Target, the response regulator SaeR: MERQYRLLIIDDEDAILDPYQAFFRKRKFHVDTAHNGKEGLEKLHQDEFDVAIVDIAMPVMDGISMIRAAREAGIDTDFILLTGHGGEKEAVEALNLHVEAWFYKHEIELPELLEKVQEFAEGMPLDEVRRVLSVIPEGEPV

Starting minibinder: PPKFFLKPKDEAAFLAALQLIVRYSKSPEEAEERMEELFDYYGITYRSRRQIIKVYREVEASQ

Structure prediction before any mutation:
């Protein structure tokens, strides 16, 4: 049985948070939310999440500042940015912080977002990785 | 914005490459360096890279 995927959604707009968390919880995700980058960072410290969906422009602490602080603290969560504006400079910094994807809120639909979140949350087949790394064929280099 | 993820076909090739890296690398340090290059080539997510390296280190420590 596969484990339950853990998702954090960080956005200051309830018009985003409410339908998003309902959508993912119906799909059996463990979903938590935060209304700004400081609250989001606190939750990233307190719990493990497979994926976090992060708005850039938030009060108190913006999304890029939150992700930078998380990486500095050794938090490896895969981040997906959602934004309402084009932030090309923010996109470059997001790449340097190992953000996995960037979407505009008005362009991405929930089924497409679900597909990306599931792919990142599932991650690599770590049982197969361990098997492959534990078994080295004898006798013949390739 | 572009995104990258492994398709099933690429997964098998990725796993085979990991095995070859471990077989032919002369040290754990060389193996991890070559794994990072492989990760770049396949676009492996940050979290997955960290998980794979952790598994490798656990296996090495158990041998």
């Amino acid at each position: 049985m596969e484990r339950q995927y853990r998702l954090l959604i960080i956005d200051d707009e309830d018009a985003i948070l409410d339908p998003y968390q309902a959508f993912f919880r119906k799909r059996k995700f463990h979903v938590d939310t935060a209304h700004n980058g400081k609250e989001g960072l606190e939750k990233l410290h307190q719990d493990e999440f497979d994926v976090a969906i992060v708005d850039i422009a938030m009060p108190v602490m913006d999304g890029i500042s939150m992700i930078r602080a998380a990486r500095e603290a050794g938090i490896d969560t895969d981040f997906i940015l959602l934004t309402g504006h084009g932030g090309e400079k923010e996109a470059v910094e997001a790449l340097n912080l190992h953000v996995e994807a960037w979407f505009y809120k008005h362009e991405i639909e929930l089924p497409e977002l679900l597909e990306k979140v599931q792919e990142f949350a599932e991650g690599m087949p770590l049982d197969e990785v361990r098997r492959v790394l534990s078994v080295i064929p004898e006798g013949e280099p390739v | 914005p572009p995104k990258f993820f492994l398709k099933p076909k690429d997964e098998a090739a990725f796993l085979a490459a990991l095995q070859l890296i471990v077989r032919y690398s002369k040290s754990p340090e060389e193996a991890e360096e070559r794994m990072e290059e492989l990760f770049d080539y396949y676009g492996i997510t940050y979290r997955s890279r960290r998980q794979i390296i952790k598994v490798y280190r656990e296996v090495e420590a158990s041998q």

All structures and rankings here come from a model that predicts and rates the interface; nothing is measured.

## Candidate 1

The binder changes Leu18Ile and Arg47Phe rank far lower than the starting design, which remains the template. No reliable complex is predicted. In the template, Leu18 in helix 1 touches target Val129, while Arg47 in helix 3 forms salt bridges with target Asp50 and Asp78. Phenylalanine cannot pair with these acids, a likely cost, though the two changes are not separated.

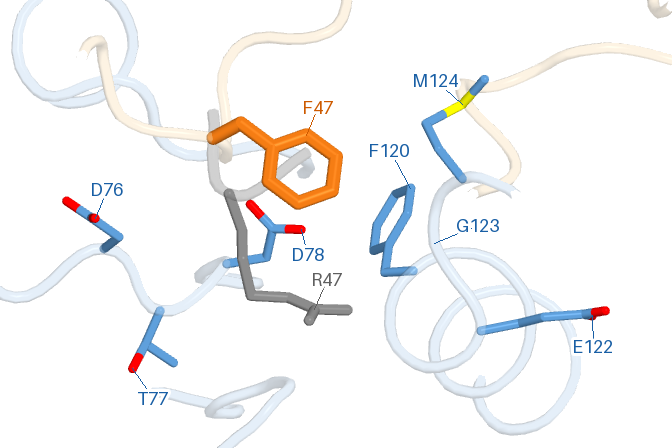
Arg47Phe laid onto the template's pose, with the old side chain gray, the new one orange, and target residues including Asp76, Asp78 and Phe120 blue. The close-ups each come from a single predicted structure, whose polar contacts are dashed; some don't hold up in repeat predictions, and the text doesn't count them.

## Candidate 2

With Lys3Tyr and Arg47Gly, the design ranks much lower. Binder loop residue 3 goes from grazing the target to making no steady contact. Gly47 keeps the backbone hydrogen bond to target Asp78 but loses arginine's salt bridges, and binder Arg50 loses its bridge to target Asp76. The backbone bond alone appears insufficient on this acidic surface.

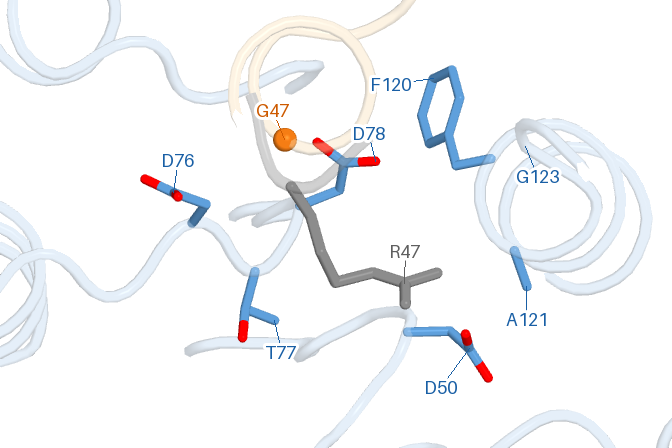
Arg47Gly beside target Asp50, Asp76 and Asp78.

## Candidate 3

Pro1Val plus Ile52Tyr ranks far below the template and yields no dependable pose. Binder Pro1 has no stable contact to lose, whereas Ile52 in helix 3 rests against target Met124 and Val129. A large ring with a polar hydroxyl may fit poorly into that hydrophobic spot.

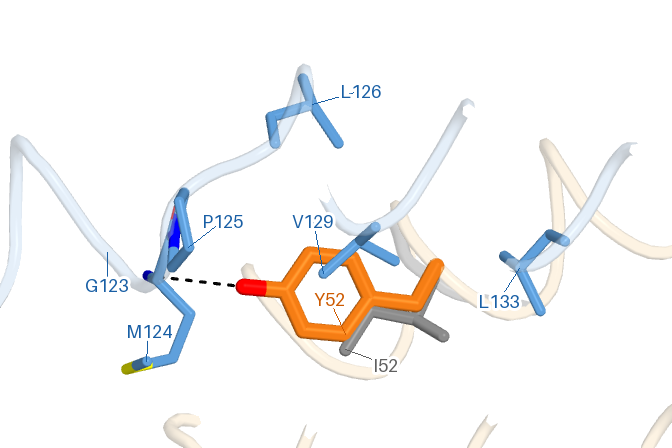
Ile52Tyr near target Met124, Leu126 and Val129.

## Candidate 4

Combining Leu15Phe with Ile52Pro also ranks far lower, with the binder's placement uncertain. Both original side chains meet target Val129, from helices 1 and 3 respectively. Proline lacks the backbone amide hydrogen that a helix uses, and phenylalanine adds bulk, so either could disturb this shared packing.

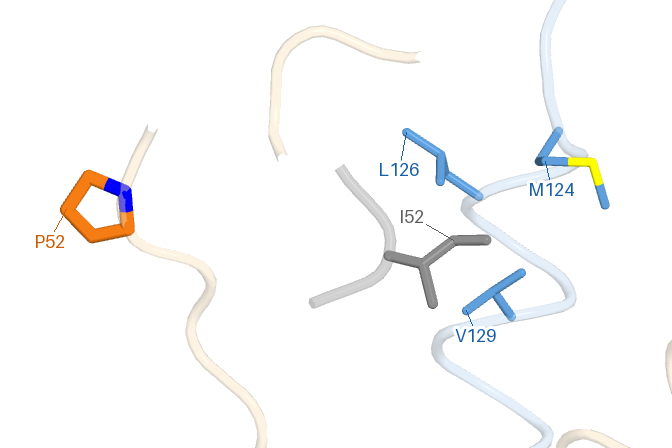
Ile52Pro laid onto the template's pose, by target Met124, Leu126 and Val129.

## Candidate 5

Pro1Arg and Arg23Ala leave the ranking about level and are not kept. The binder's first residue still has no steady partner. Shortening Arg23 in helix 1 removes its contact with target Glu140, and binder Tyr56 comes off target Leu133, suggesting that neither contact contributes much.

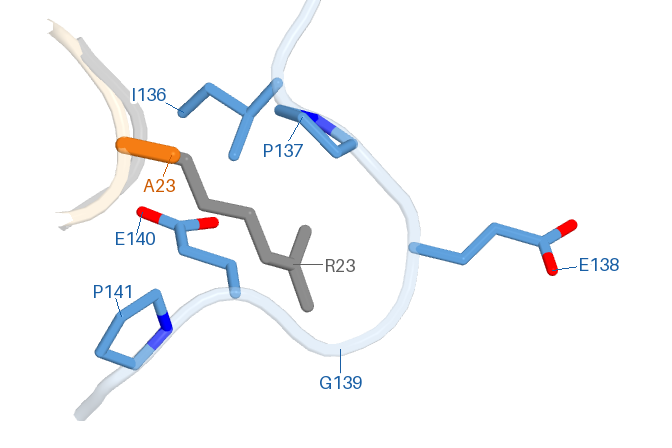
Arg23Ala alongside target Pro137, Glu138 and Glu140.

## Candidate 6

Glu11Phe with Val22Ala, both in helix 1, ranks higher and becomes the template. Binder Glu11 touches target Pro125; the phenylalanine covers both Pro125 and Met124. Binder position 22 only brushes target Leu133 before and after, and binder Ile44 loses contact with Met124. Replacing a charge with a ring beside two nonpolar residues plausibly explains the gain, although neither change is tested alone.

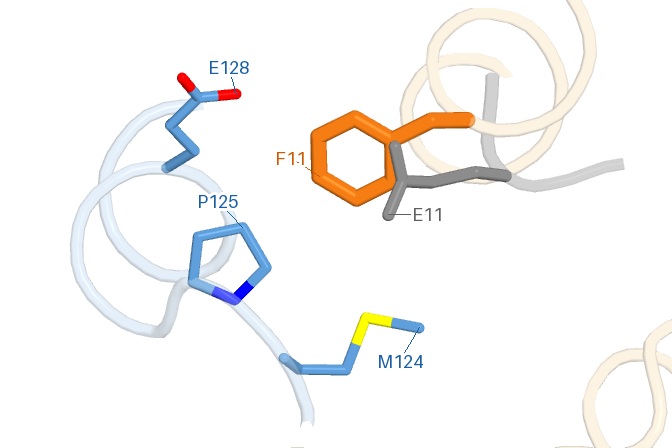
Glu11Phe with target Met124, Pro125 and Glu128.

## Candidate 7

Against the new template, Gln19Met and Gln51Phe rank far lower. In helix 1, Met19 still touches target Val132 but gives up glutamine's hydrogen bond to that residue's backbone and its contact with target Val135. In helix 3, Phe51 lies against target Leu126, as the glutamine does. These modest differences do not clearly explain so large a drop.

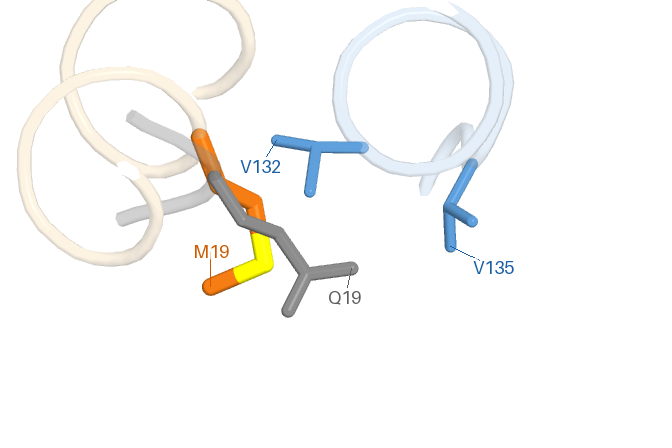
Gln19Met next to target Val132 and Val135.

## Candidate 8

The pair Arg23Met and Val55Ala ranks lower. Binder Met23 loses arginine's contact with target Pro137. In helix 3, Val55 sits against target Arg130, which alanine hardly reaches. Since removing Arg23 is tolerated in candidate 5, thinner packing at position 55 is the likelier cause.

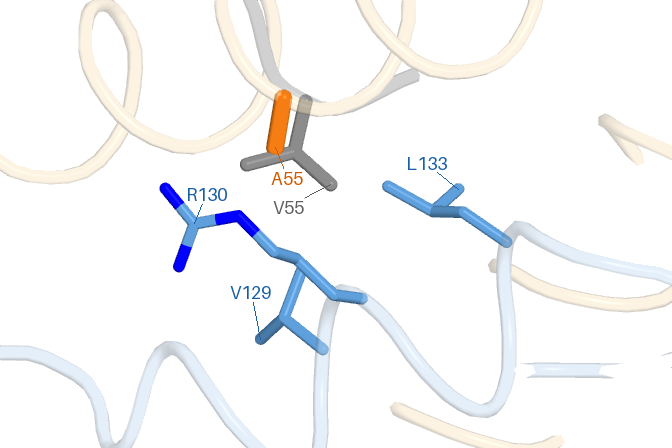
Val55Ala facing target Val129, Arg130 and Leu133.

## Candidate 9

Gln19Phe together with Arg23Val ranks about the same, so the template stands. Binder Phe19 retains contact with target Val132 and Val135 without glutamine's hydrogen bond, and Val23 lets go of target Pro137. Nonpolar contact with the two valines may be an adequate substitute for that bond.

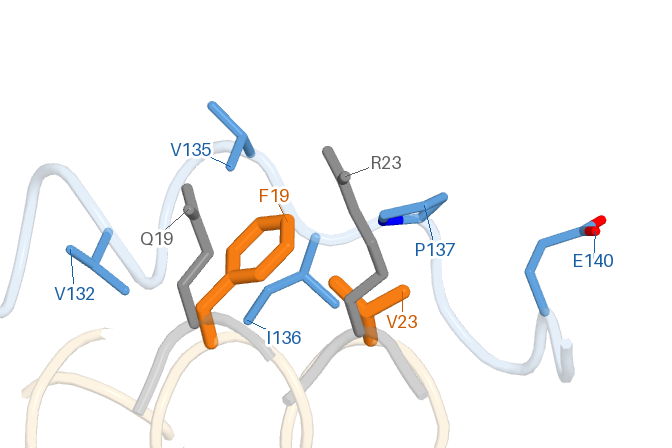
Gln19Phe and Arg23Val with target Val132, Val135, Pro137 and Glu140.

## Candidate 10

A much lower ranking follows Leu15Ala and Val59Phe. Binder Leu15 spans target Val129 and Val132, but alanine reaches only Val132. Late in helix 3, Phe59 settles against target Leu133 and Ser134, which valine only skims, while binder Tyr56 loses Leu133. The ring may crowd its neighbours, or its added contact may fail to offset a gap at position 15.

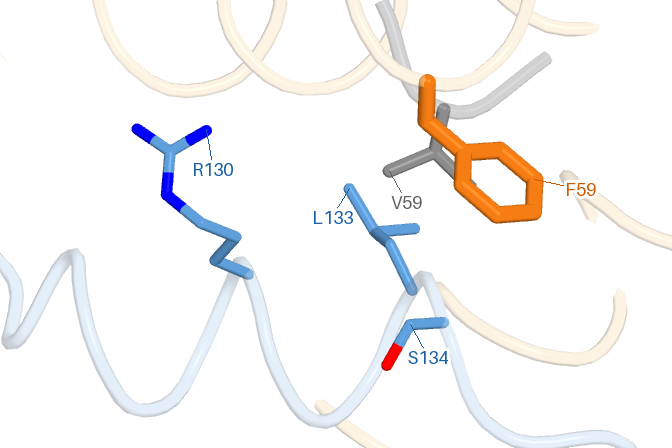
Val59Phe beside target Arg130, Leu133 and Ser134.

## Candidate 11

Phe5Arg and Gln19Leu rank roughly even with the template and are not carried forward. Binder loop position 5 grazes target Glu119 with either side chain. Leu19 holds both target Val132 and Val135, again suggesting that glutamine's hydrogen bond is dispensable. Binder Arg47 gains a salt bridge to target Asp76, with no net benefit evident.

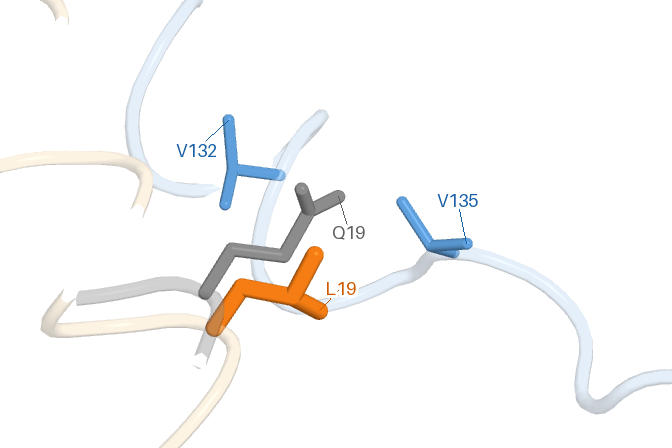
Gln19Leu against target Val132 and Val135.

## Candidate 12

Arg47Met with Ile52Met ranks far lower, and the model finds no trustworthy pose. Methionine has much of arginine's length but no charge to pair with target Asp50. At binder position 52, a flexible chain replaces the branched one that meets target Met124 and Val129. Either could matter, though lost charge fits every replacement of Arg47.

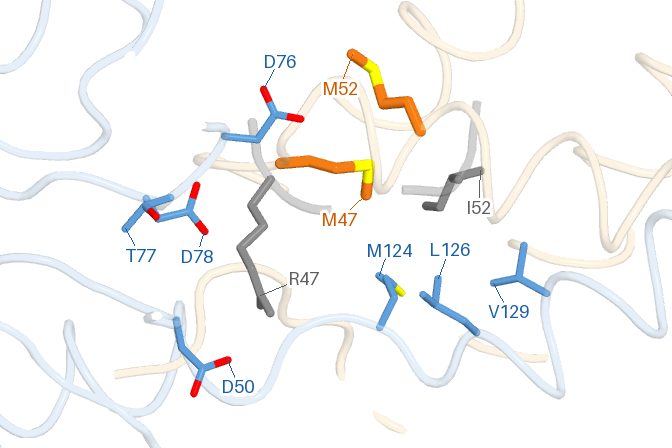
Arg47Met and Ile52Met laid onto the template's pose, among target Asp50, Asp78, Met124 and Val129.

## Candidate 13

Introducing Tyr46Arg and Val55Asp sends the design far down the ranking, without a credible predicted complex. In the template, Tyr46 at the start of helix 3 lies against target Arg71, Asp76 and His98. An arginine there might be repelled by Arg71. Aspartate at binder position 55, despite nearby target Arg130, removes nonpolar packing and favors helices poorly.

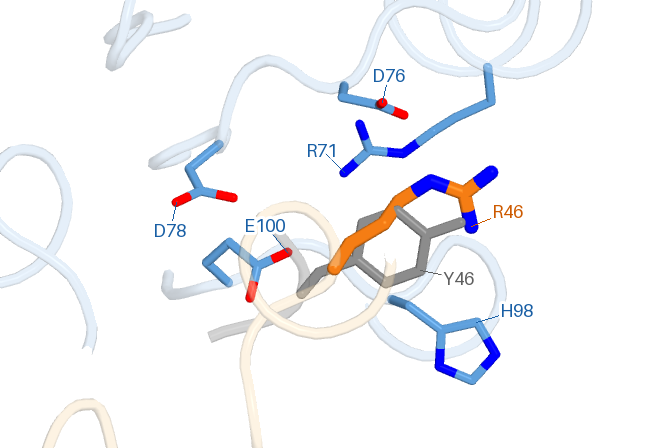
Tyr46Arg near target Arg71, Asp76 and His98.

## Candidate 14

Phe4Tyr and Val55Tyr rank much lower. Binder loop residue Tyr4 picks up target Glu122, and Tyr55 reaches target Leu133 as well as Arg130. However, binder Glu58 loses its salt bridge to Arg130, and binder Tyr56 loses Leu133. The larger ring at 55 may gain its contact at its neighbours' expense.

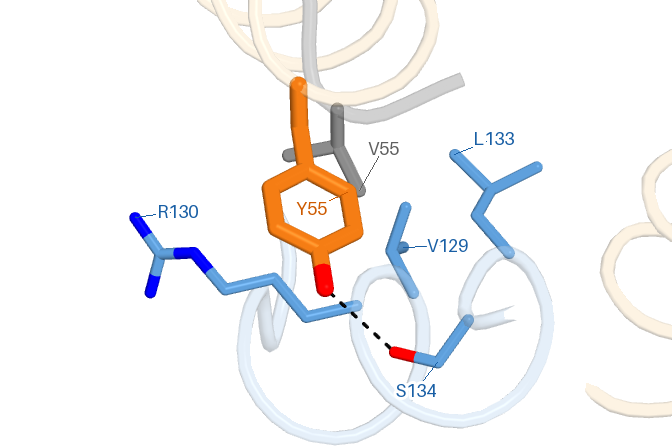
Val55Tyr with target Val129, Arg130 and Leu133.

## Candidate 15

The design carrying Met35Gly and Glu58Lys ranks far lower and cannot be placed with confidence. Binder Glu58 in helix 3 pairs with target Arg130, so lysine would turn attraction into repulsion. Binder Met35 scarcely meets target Leu133, but glycine could destabilize helix 2 and harm the fold itself.

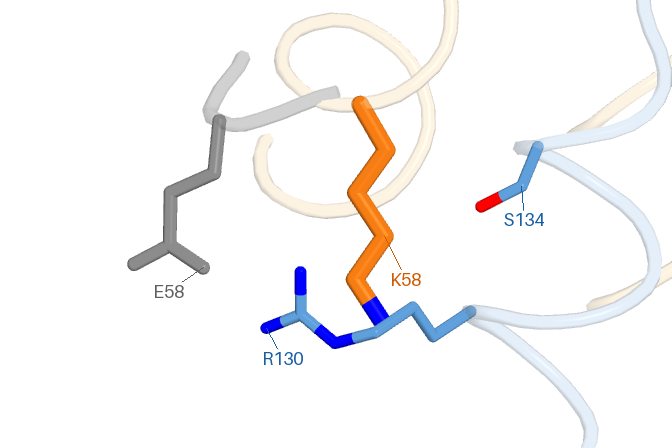
Glu58Lys laid onto the template's pose, near target Arg130 and Ser134.

## Candidate 16

Tyr46Val plus Gln63Asn falls far below the template. Binder Val46 still touches target Arg71, Asp76 and His98, but its backbone hydrogen bond to target Glu100 is gone and the pose shifts. The binder's last residue loses only glancing contacts with target Ser134 and Ile136. This suggests that Tyr46 helps set the binder's orientation.

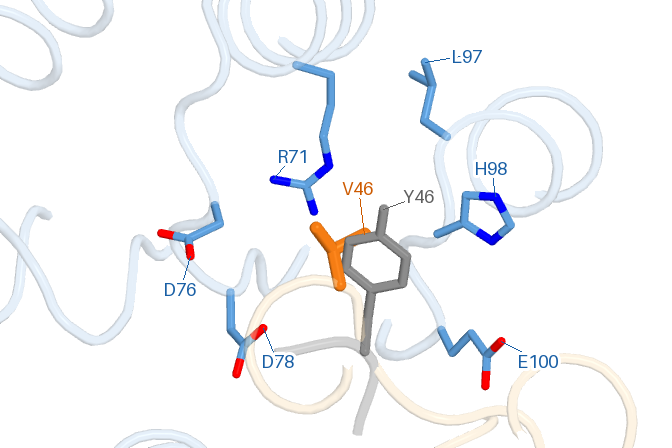
Tyr46Val among target Arg71, Asp76, His98 and Glu100.

## Candidate 17

With Gln19Tyr and Arg50Tyr, the ranking is far lower. Unlike phenylalanine or leucine there, binder Tyr19 loses target Val135 and only skims Val132. In helix 3, Tyr50 stays against target Asp76 and adds a hydrogen bond to the backbone of target Gly74. Poorer packing at 19 or less positive charge beside the acidic patch could be responsible.

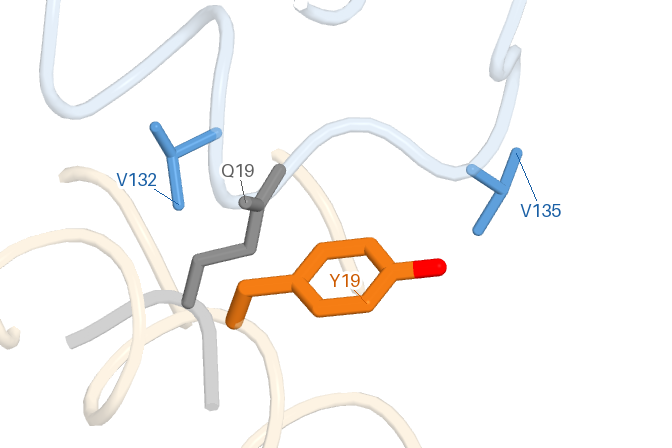
Gln19Tyr by target Val132 and Val135.

## Candidate 18

Phe4Tyr, now paired with Leu15Trp, ranks much lower. Binder Tyr4 gains target Glu100 and Ala101. Trp15 keeps leucine's partners, target Val129 and Val132, and spreads onto Met124, Pro125 and Glu128. The added contacts do not explain the drop. Tryptophan may be too bulky, but Phe4Tyr, also present in candidate 14, cannot be excluded.

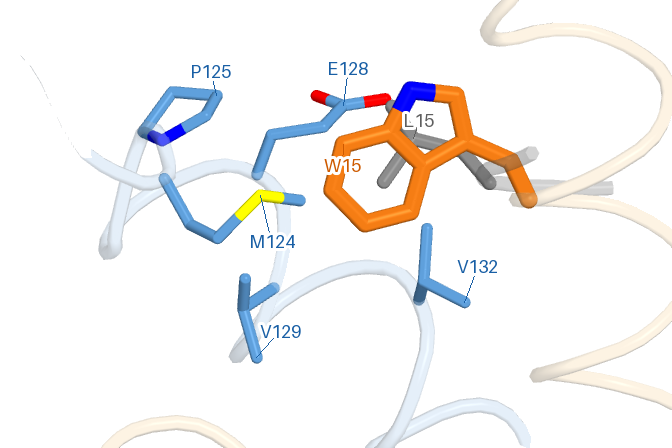
Leu15Trp with target Met124, Pro125, Glu128, Val129 and Val132.

## Candidate 19

Gln51Arg and Ile52Val, adjacent in helix 3, rank higher and are kept. Binder Arg51 preserves the contact with target Leu126 and adds salt bridges to target Glu48 and Asp76, while binder Arg47 also gains a bridge to Glu48. The smaller, still branched Val52 remains against target Met124 and Val129. Better charge pairing is a plausible reason, though valine's share is not isolated.

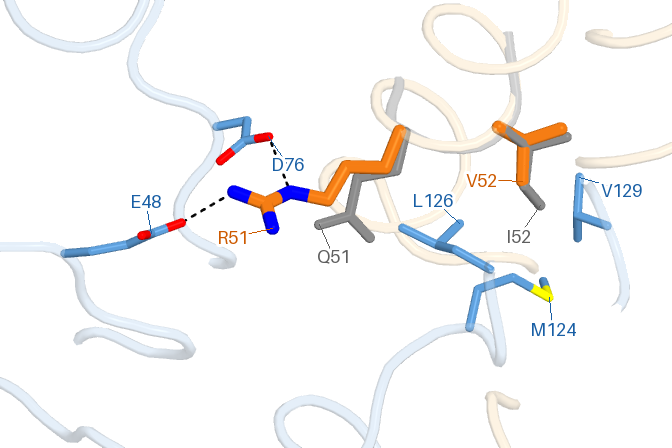
Gln51Arg and Ile52Val with target Glu48, Asp76, Met124, Leu126 and Val129.

## Final design

Candidate 19 is the best overall. It carries Glu11Phe, Val22Ala, Gln51Arg and Ile52Val, ranks far higher than the start, and has a confidently predicted interface.

Final sequence: PPKFFLKPKDFAAFLAALQLIARYSKSPEEAEERMEELFDYYGITYRSRRRVIKVYREVEASQ

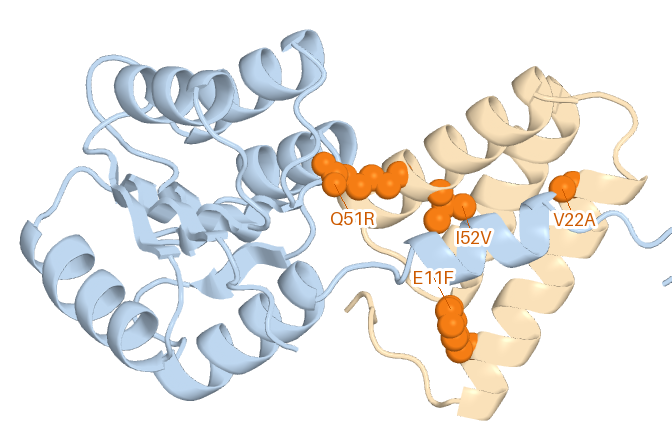
The final complex, with the target pale blue, the binder pale orange, and side chains that differ from the start as orange spheres.

## What the predictions favor

Because the changes come in pairs, preferences at single positions are inferences. At the target's acidic patch of Glu48, Asp50, Asp76 and Asp78, the predictions favor arginines at binder positions 47 and 51, with Arg50 retained nearby. Binder Thr45 hydrogen bonds to target Asp78, and Tyr46 appears to orient helix 3. Farther along, binder Glu58 supplies the negative partner for target Arg130.

On the target's nonpolar stretch of Met124, Pro125, Val129 and Val132, they favor an aromatic ring at binder position 11, leucine at 15, and compact branched side chains at 52 and 55. Binder position 19 accepts glutamine, leucine or phenylalanine, and positions 1, 5 and 23 seem permissive.

The changes to avoid are those recurring in, or suspected in, the lower-ranked candidates: removing the charge of binder Arg47, reversing that of Glu58, replacing Tyr46, putting proline or glycine into helices, and using large rings at 15, 52 or 55 or alanine at 15 or 55. Matching size and charge appears to serve predicted binding better than simply adding contacts.